Client: How does a binder grip a site where a small, largely nonpolar helical patch is surrounded by both acidic and basic side chains? That is the problem posed by my target, a DUF3658 domain-containing protein from Gammaproteobacteria.

The target sequence is: MDQSGRNDTMTIDSDEDRLPDAEELKLIAALSEARIRAIAAALLAAASADWRKLAFLVAHAMTGPARARGIPDVYYAERVHQLIAKGVLEARGNLSRMRYCKVRLSEQLRSSRIQT

The starting minibinder, 90 residues long, is: SNEEELEALLKELGELIDEIEASKAPVTPEELERVKELMSEIISVLGVKDEALDALMKKLNAMDSISKNDLDDSYGFFSVVVRAIRKANQ

This is the structural model for those sequences.
């Protein structure tokens, strides 16, 4: 019985984090600014003060009214990376692998308002 | 609509996984059965046919117990859901 780190999900795993193909790149290039903002808002709305899987945020955005036909999951993950770069979300884990990344609202958004 | 149903199912699954992860206790039989139900309903509403997804669901449905790591990390259930959604959106 050889159990060395492999299991029955290997075929599904090989399709994880797949880069966009040529057709998908064309659709991404055609996204309006309004659609891009709507996708980002849907991703942010799925986050919370507690750690949550990046994949959950992506699933939420891809099943709601902000979704765009034919736009792949890795594009939505890239939008989460941008929210992290802006300091809106915090990340834990391997940002390059959607399965192994968790996010939450940044400390600024989680804490009480700071008076200026 | 299917969109509204999917959002509700995904929200419930996400909340359930968050509760399981926040608890120090092992996954209960009730929690495991609810995960099985939610995953099955999501796949049904999506309407995708996929051999690898079917094999995963058979393994999940046959389990009497599961560790928290197996639920989230080893099987990648949210990643499976995302890939099913990608397939459905094509």
């Amino acid at each position: 019985m050889d159990q060395s780190g492999r299991n029955d999900t290997m075929t599904i795993d090989s399709d994880e984090d797949r880069l966009p193909d040529a057709e998908e790149l064309k659709l991404i290039a055609a996204l309006s600014e309004a659609r891009i903002r709507a996708i980002a808002a849907a991703l942010l709305a799925a986050a919370s003060a507690d750690w949550r899987k990046l994949a959950f945020l992506v699933a939420h955005a891809m099943t709601g009214p902000a979704r765009a036909r034919g736009i792949p999951d890795v594009y939505y993950a890239e939008r989460v990376h941008q929210l992290i770069a802006k300091g809106v979300l915090e990340a834990r884990g391997n940002l390059s692998r959607m399965r192994y990344c968790k996010v939450r609202l940044s400390e600024q958004l989680r804490s009480s308002r700071i008076q200026t | 609509s299917n969109e509204e149903e999917l959002e509700a199912l995904l929200k419930e699954l996400g909340e359930l996984i968050d509760e399981i992860e926040a608890s120090k206790a092992p996954v209960t039989p009730e929690e495991l059965e609810r995960v099985k139900e939610l995953m099955s309903e999501i796949i049904s509403v999506l309407g995708v046919k996929d051999e690898a997804l079917d094999a995963l669901m058979k393994k999940l449905n046959a389990m009497d117990s599961i560790s928290k790591n197996d639920l989230d990390d080893s099987y990648g259930f949210f990643s499976v859901v995302v890939r099913a959604i990608r397939k459905a959106n094509q």

Consultant: It has to cover the patch while accommodating the charges around it, and the starting design does so mainly with helices 1 and 5. Every structure and binding effect here is a computed best guess, not a measurement.

Client: What is the net effect on binding of the binder swap L10F?

Consultant: A large predicted loss. L10, in helix 1, rests against the target's A59 and T63, and with phenylalanine there is no reliable bound arrangement. The ring is probably too bulky for that space.

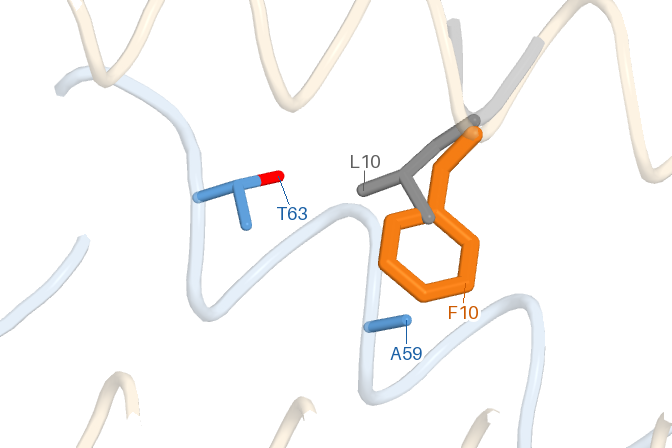
L10F is overlaid on the earlier pose near target A59 and T63, with the old side chain gray, the new one orange and target residues blue. Throughout, dashed lines are the polar contacts of just the one model drawn; the text follows the consensus of the predictions, so the two can differ.

Client: Does D72L leave affinity intact?

Consultant: No, predicted affinity drops sharply. D72, in binder helix 4, only grazes target K53, yet the leucine version cannot be placed with confidence. Losing a negative charge near that lysine may matter, though so faint a contact hardly explains the drop.

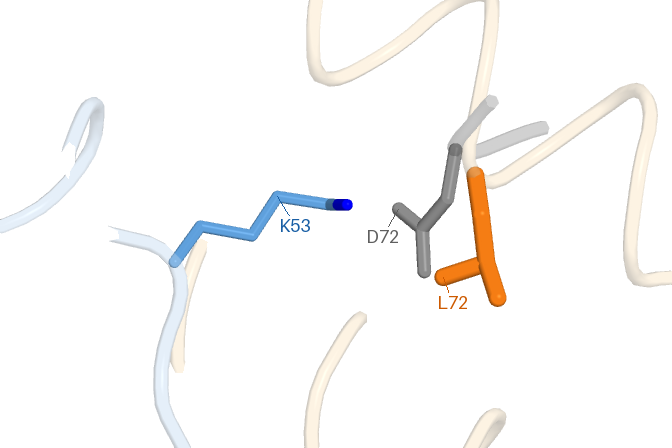
D72L is overlaid on the earlier pose beside target K53.

Client: Is the R86W version a better binder than the start?

Consultant: No, it is predicted to be far poorer. R86, in helix 5, forms salt bridges with target D15 and D73, despite the like charge of target R18 nearby. Tryptophan gives no convincing complex, presumably because a neutral ring cannot replace those bridges.

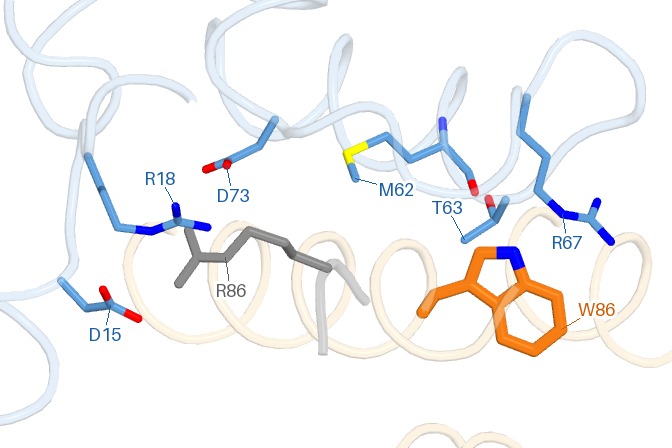
R86W is overlaid on the earlier pose among target residues including D15, R18 and D73.

Client: What does V82R do to binding overall?

Consultant: It brings a large predicted loss. V82, in helix 5, nestles among target A55, V58, A59, D73 and M98. With arginine the docking becomes uncertain, which suggests that this mostly nonpolar hollow cannot house a long, charged side chain.

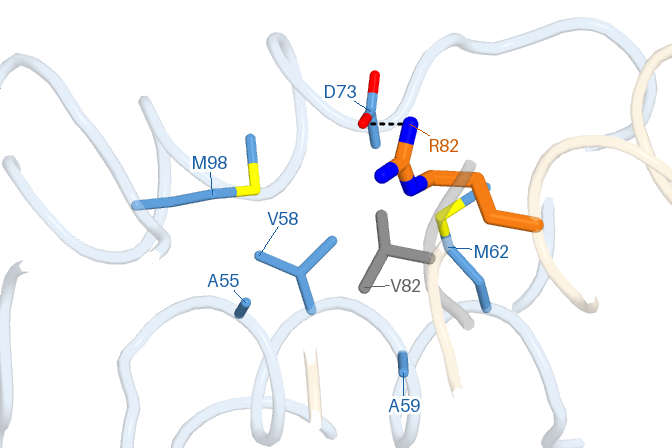
V82R is shown with target A55, V58, A59, M62, D73 and M98.

Client: Does affinity survive R83Q?

Consultant: No, it is expected to fall steeply. R83, in helix 5, lies against target I12 and pairs with target D15. Glutamine hydrogen-bonds to target D73 instead, and binder R86 also loses its bridge to D15. That acidic loop seems to need positive partners.

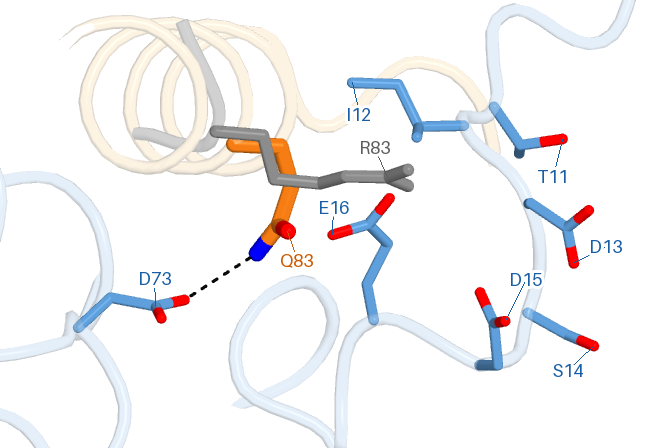
R83Q is shown with target T11 through E16 and D73.

Client: Does E3D make a better binder than the start?

Consultant: Yes, it is predicted to bind better, and it becomes the best design so far. E3, in helix 1, touches target G64 and P65 and forms a salt bridge with R67. Aspartate keeps just the bridge, while binder L56 gains contact with target M10 and I12. The shorter acid may let the binder settle more comfortably.

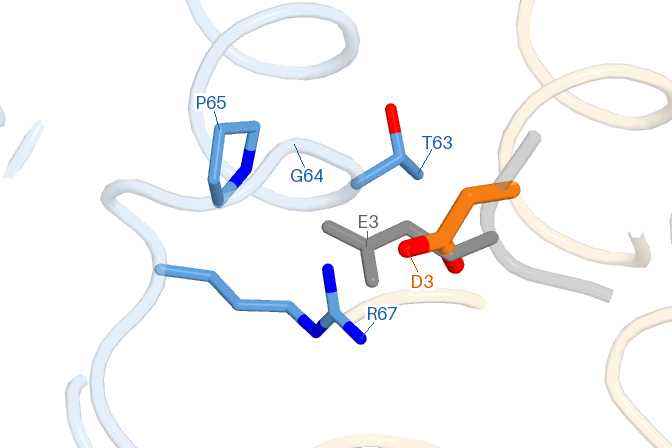
E3D is shown with target T63, G64, P65 and R67.

Client: With E3D carried forward, what is the net effect of L10F?

Consultant: Again a large predicted loss. Leucine's fit against target A59 and T63 gives way to an uncertain placement, so the shorter residue at position 3 apparently makes no room for the ring.

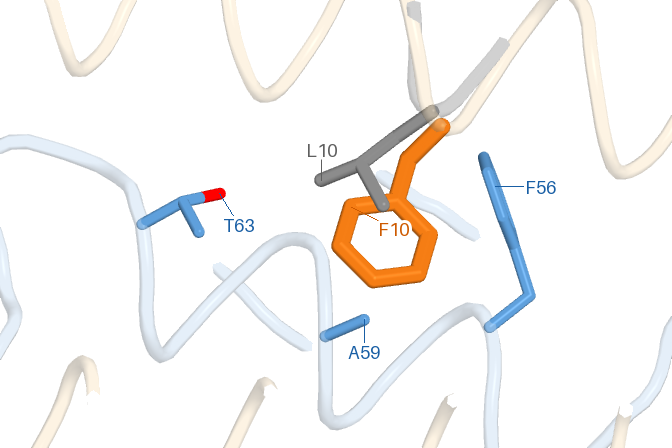
L10F is overlaid on the earlier pose near target F56, A59 and T63.

Client: Does the binder swap E15D leave affinity unchanged?

Consultant: No, predicted affinity actually rises, making this the best design so far. Binder E15, in helix 1, has no lasting target contact, whereas aspartate forms a salt bridge with target R52. Binder Y75 also comes to rest on target M10. The shorter side chain plausibly holds its charge in a better place for the arginine.

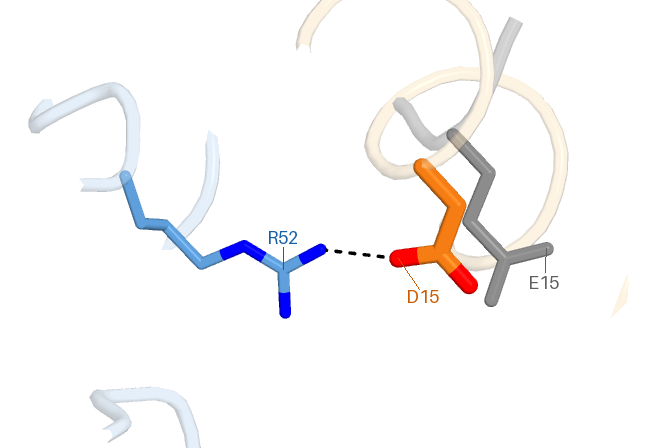
E15D is shown with target R52.

Client: Does adding L10F improve on the E3D/E15D design?

Consultant: No, modelled binding is far poorer. Leucine still sits against target A59 and T63, and phenylalanine again leaves no dependable complex. The same result in three backgrounds points to a local limit on size or shape.

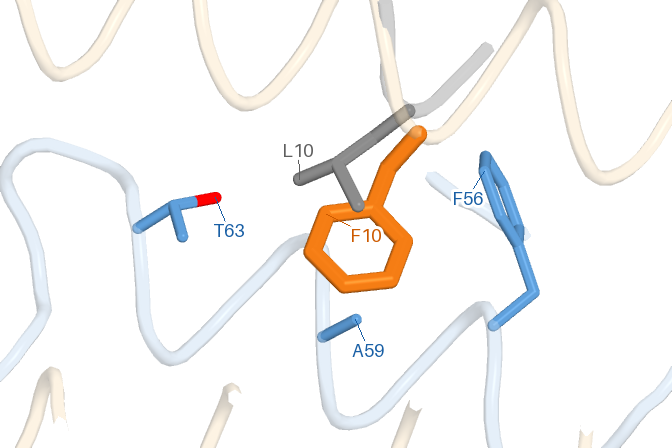
L10F is overlaid on the E3D/E15D pose near target F56, A59 and T63.

Client: What is the net result of E21R?

Consultant: A large loss in predicted binding. E21, in helix 1, pairs with target K102, and the arginine version finds no clear way to dock. Reversing the charge likely turns attraction into repulsion.

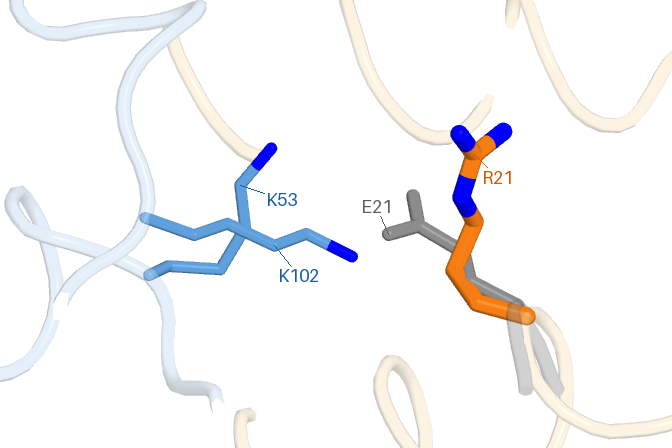
E21R is overlaid on the earlier pose near target K53 and K102.

Client: Is affinity preserved with D72Y?

Consultant: No, computed affinity falls a long way. In the best design so far, binder D72 lies against target K53 and forms a salt bridge with it. Tyrosine, like leucine earlier, leaves the complex in doubt. Both remove the charge and add bulk, so a small acid seems to suit this spot.

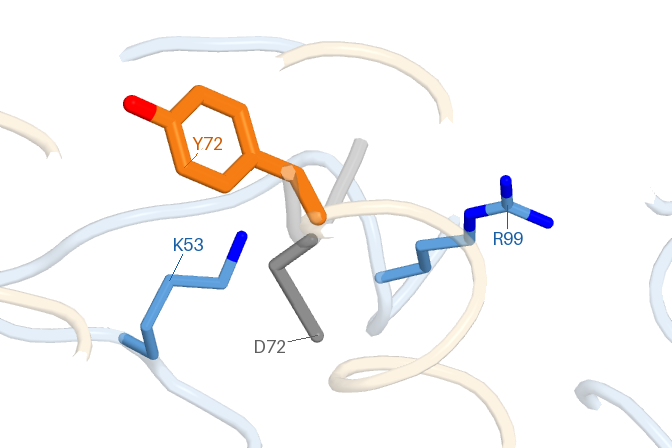
D72Y is overlaid on the earlier pose near target K53 and R99.

Client: Is the S79A version a better binder than the best design so far?

Consultant: No, it is predicted to be much poorer. S79, in helix 5, sits against target E16, while alanine only brushes target I12, E16 and R99. The hydroxyl may suit these polar surroundings, although the contacts do not fully explain so large an effect.

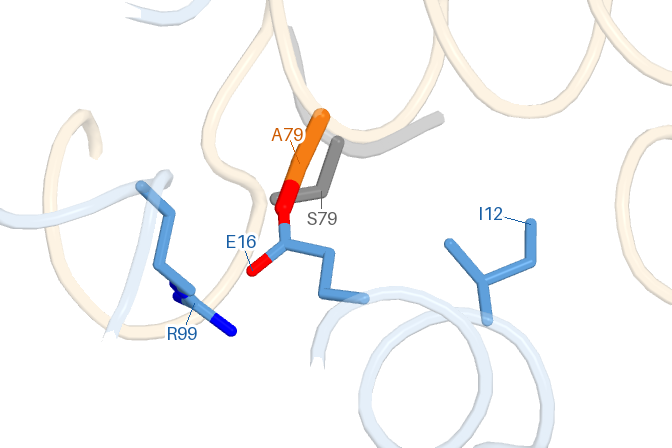
S79A is shown with target I12, E16 and R99.

Client: On balance, how does K11R affect binding?

Consultant: It gives a predicted loss. K11, in helix 1, scarcely reaches target F56, whereas arginine sits close to the positive target R52. The binder shifts, losing the bond from its S74 backbone to target R99, its Y75 contact with target M10 and its R86 bridge to target D15. Repulsion may drive that movement.

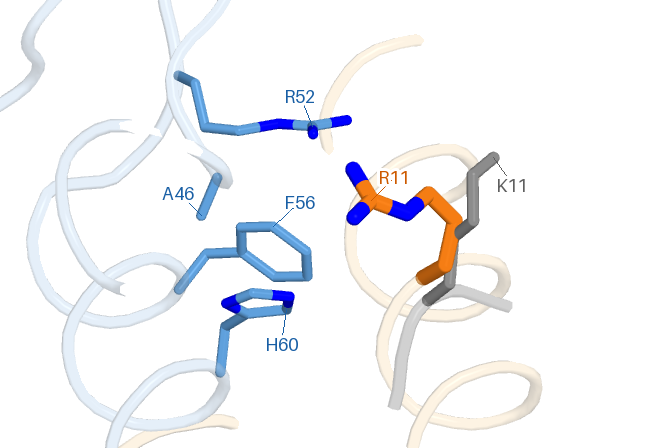
K11R is shown with target A46, R52, F56 and H60.

Client: Does affinity hold with V45A?

Consultant: No, it is expected to drop. Neither side chain at this helix 2 position makes a lasting target contact, and binder S79 even gains a hydrogen bond to target E16. The contacts do not explain the loss, though alanine might loosen the binder's own packing.

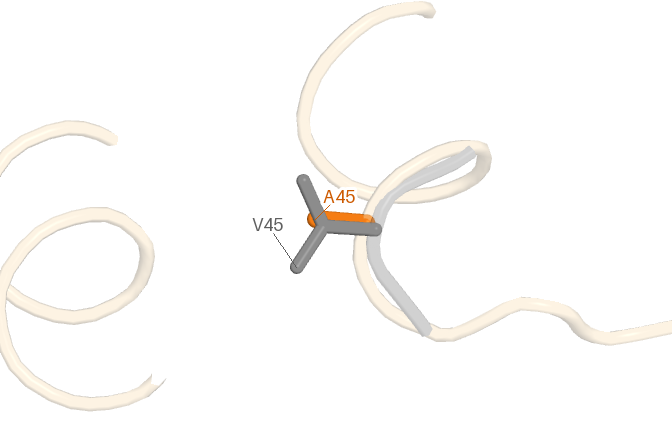
V45A is shown with no target residue close enough to draw.

Client: Does N89L give a better binder?

Consultant: No, a far poorer one is predicted. N89, in helix 5, hydrogen-bonds to the backbone of target M62, and its own backbone bonds to that of target G70. Leucine leans on target R67 instead. Binder E7 gains a bond to target H60, and binder D72 gains links to target K53 and K102, but binder S74 and R86 lose their links to target R99 and D15, respectively. Asparagine's amide probably helps pin this end of the helix.

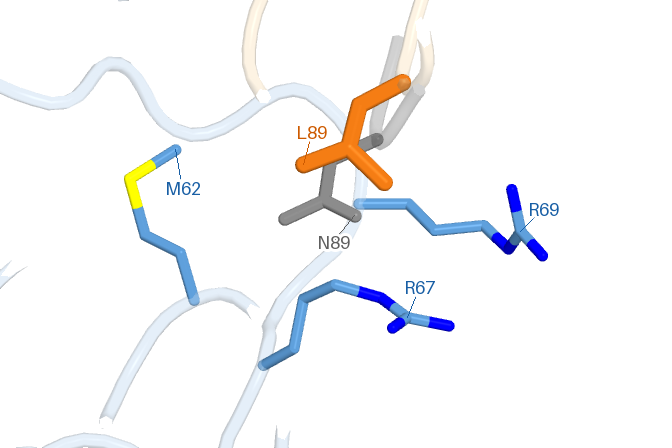
N89L is shown with target M62, R67 and R69.

Client: What is the net effect of M63K?

Consultant: A loss in predicted binding. This binder loop position has no persistent target contact with either residue. The backbone bond to target R99 passes from binder S74 to D72, and binder D73 gains a hydrogen bond to target Y100. The effect looks indirect, and these contacts leave its cause unclear.

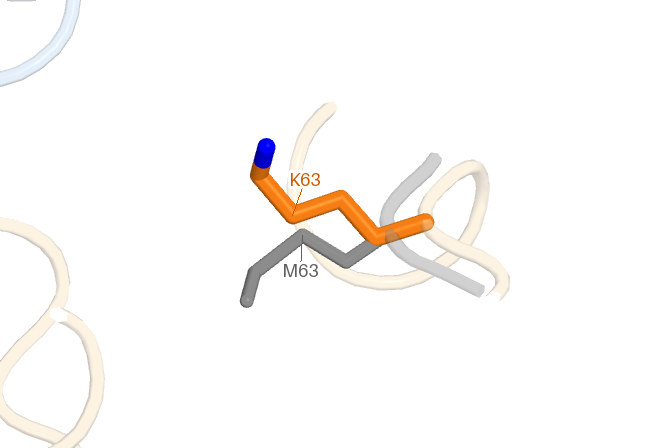
M63K is shown with no target residue close enough to draw.

Client: Does S79Y leave affinity intact?

Consultant: No, predicted affinity drops greatly. Where serine meets target E16, tyrosine hydrogen-bonds to target D17 and presses on M98 and R99. The binder shifts, and its V82 gains contact with target V58, A59 and M62, but its D73, Y75 and I85 lose contact with target Y100, M10 and A59, respectively. Taken with the alanine result, this suggests that position 79 needs to be both small and polar.

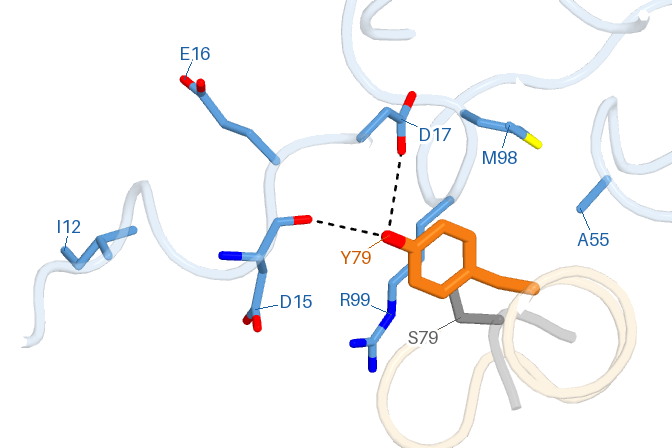
S79Y is shown with target residues including E16, D17, M98 and R99.

Client: Which design is best overall?

Consultant: E3D/E15D, which has a confidently modelled interface and is predicted to bind far better than the start.

Its sequence is: SNDEELEALLKELGDLIDEIEASKAPVTPEELERVKELMSEIISVLGVKDEALDALMKKLNAMDSISKNDLDDSYGFFSVVVRAIRKANQ

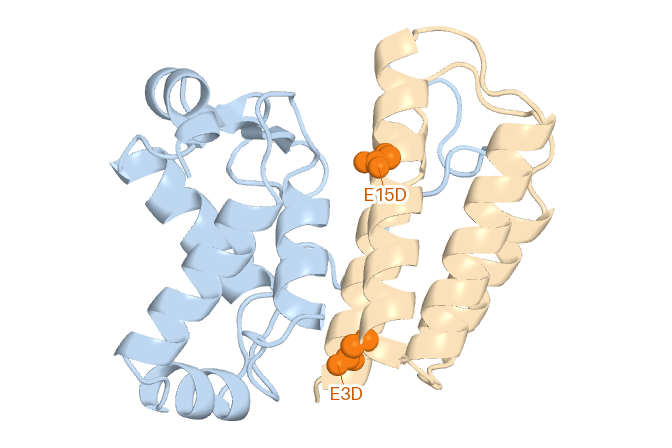
The final complex is shown with the target pale blue, the binder pale orange and the side chains changed by E3D/E15D as orange spheres.

Client: So what does this target want from a binder?

Consultant: The predictions favor a closely fitted nonpolar center surrounded by matched charges. Binder L6, L10, F78 and I85 cover the target's helical patch from A55 to T63, with a compact V82 alongside, while binder L56 and Y75 meet target M10.

Acids on the binder face the target's bases: D3 pairs with R67, D15 and D18 with R52, E21 with K102, and D72 and D73 with K53. At binder positions 3 and 15, aspartate is favored over glutamate. In the other direction, binder R83 and R86 supply positive charge to target D15, and R86 also to target D73. Serine at binder position 79 and asparagine at 89 provide small polar contacts.

The predictions argue against a ring at binder position 10 or 79, arginine at 11, 21 or 82, and removing the charge or polar group at 72, 79, 83, 86 or 89. They also favor keeping binder V45 and M63, even though neither steadily touches the target.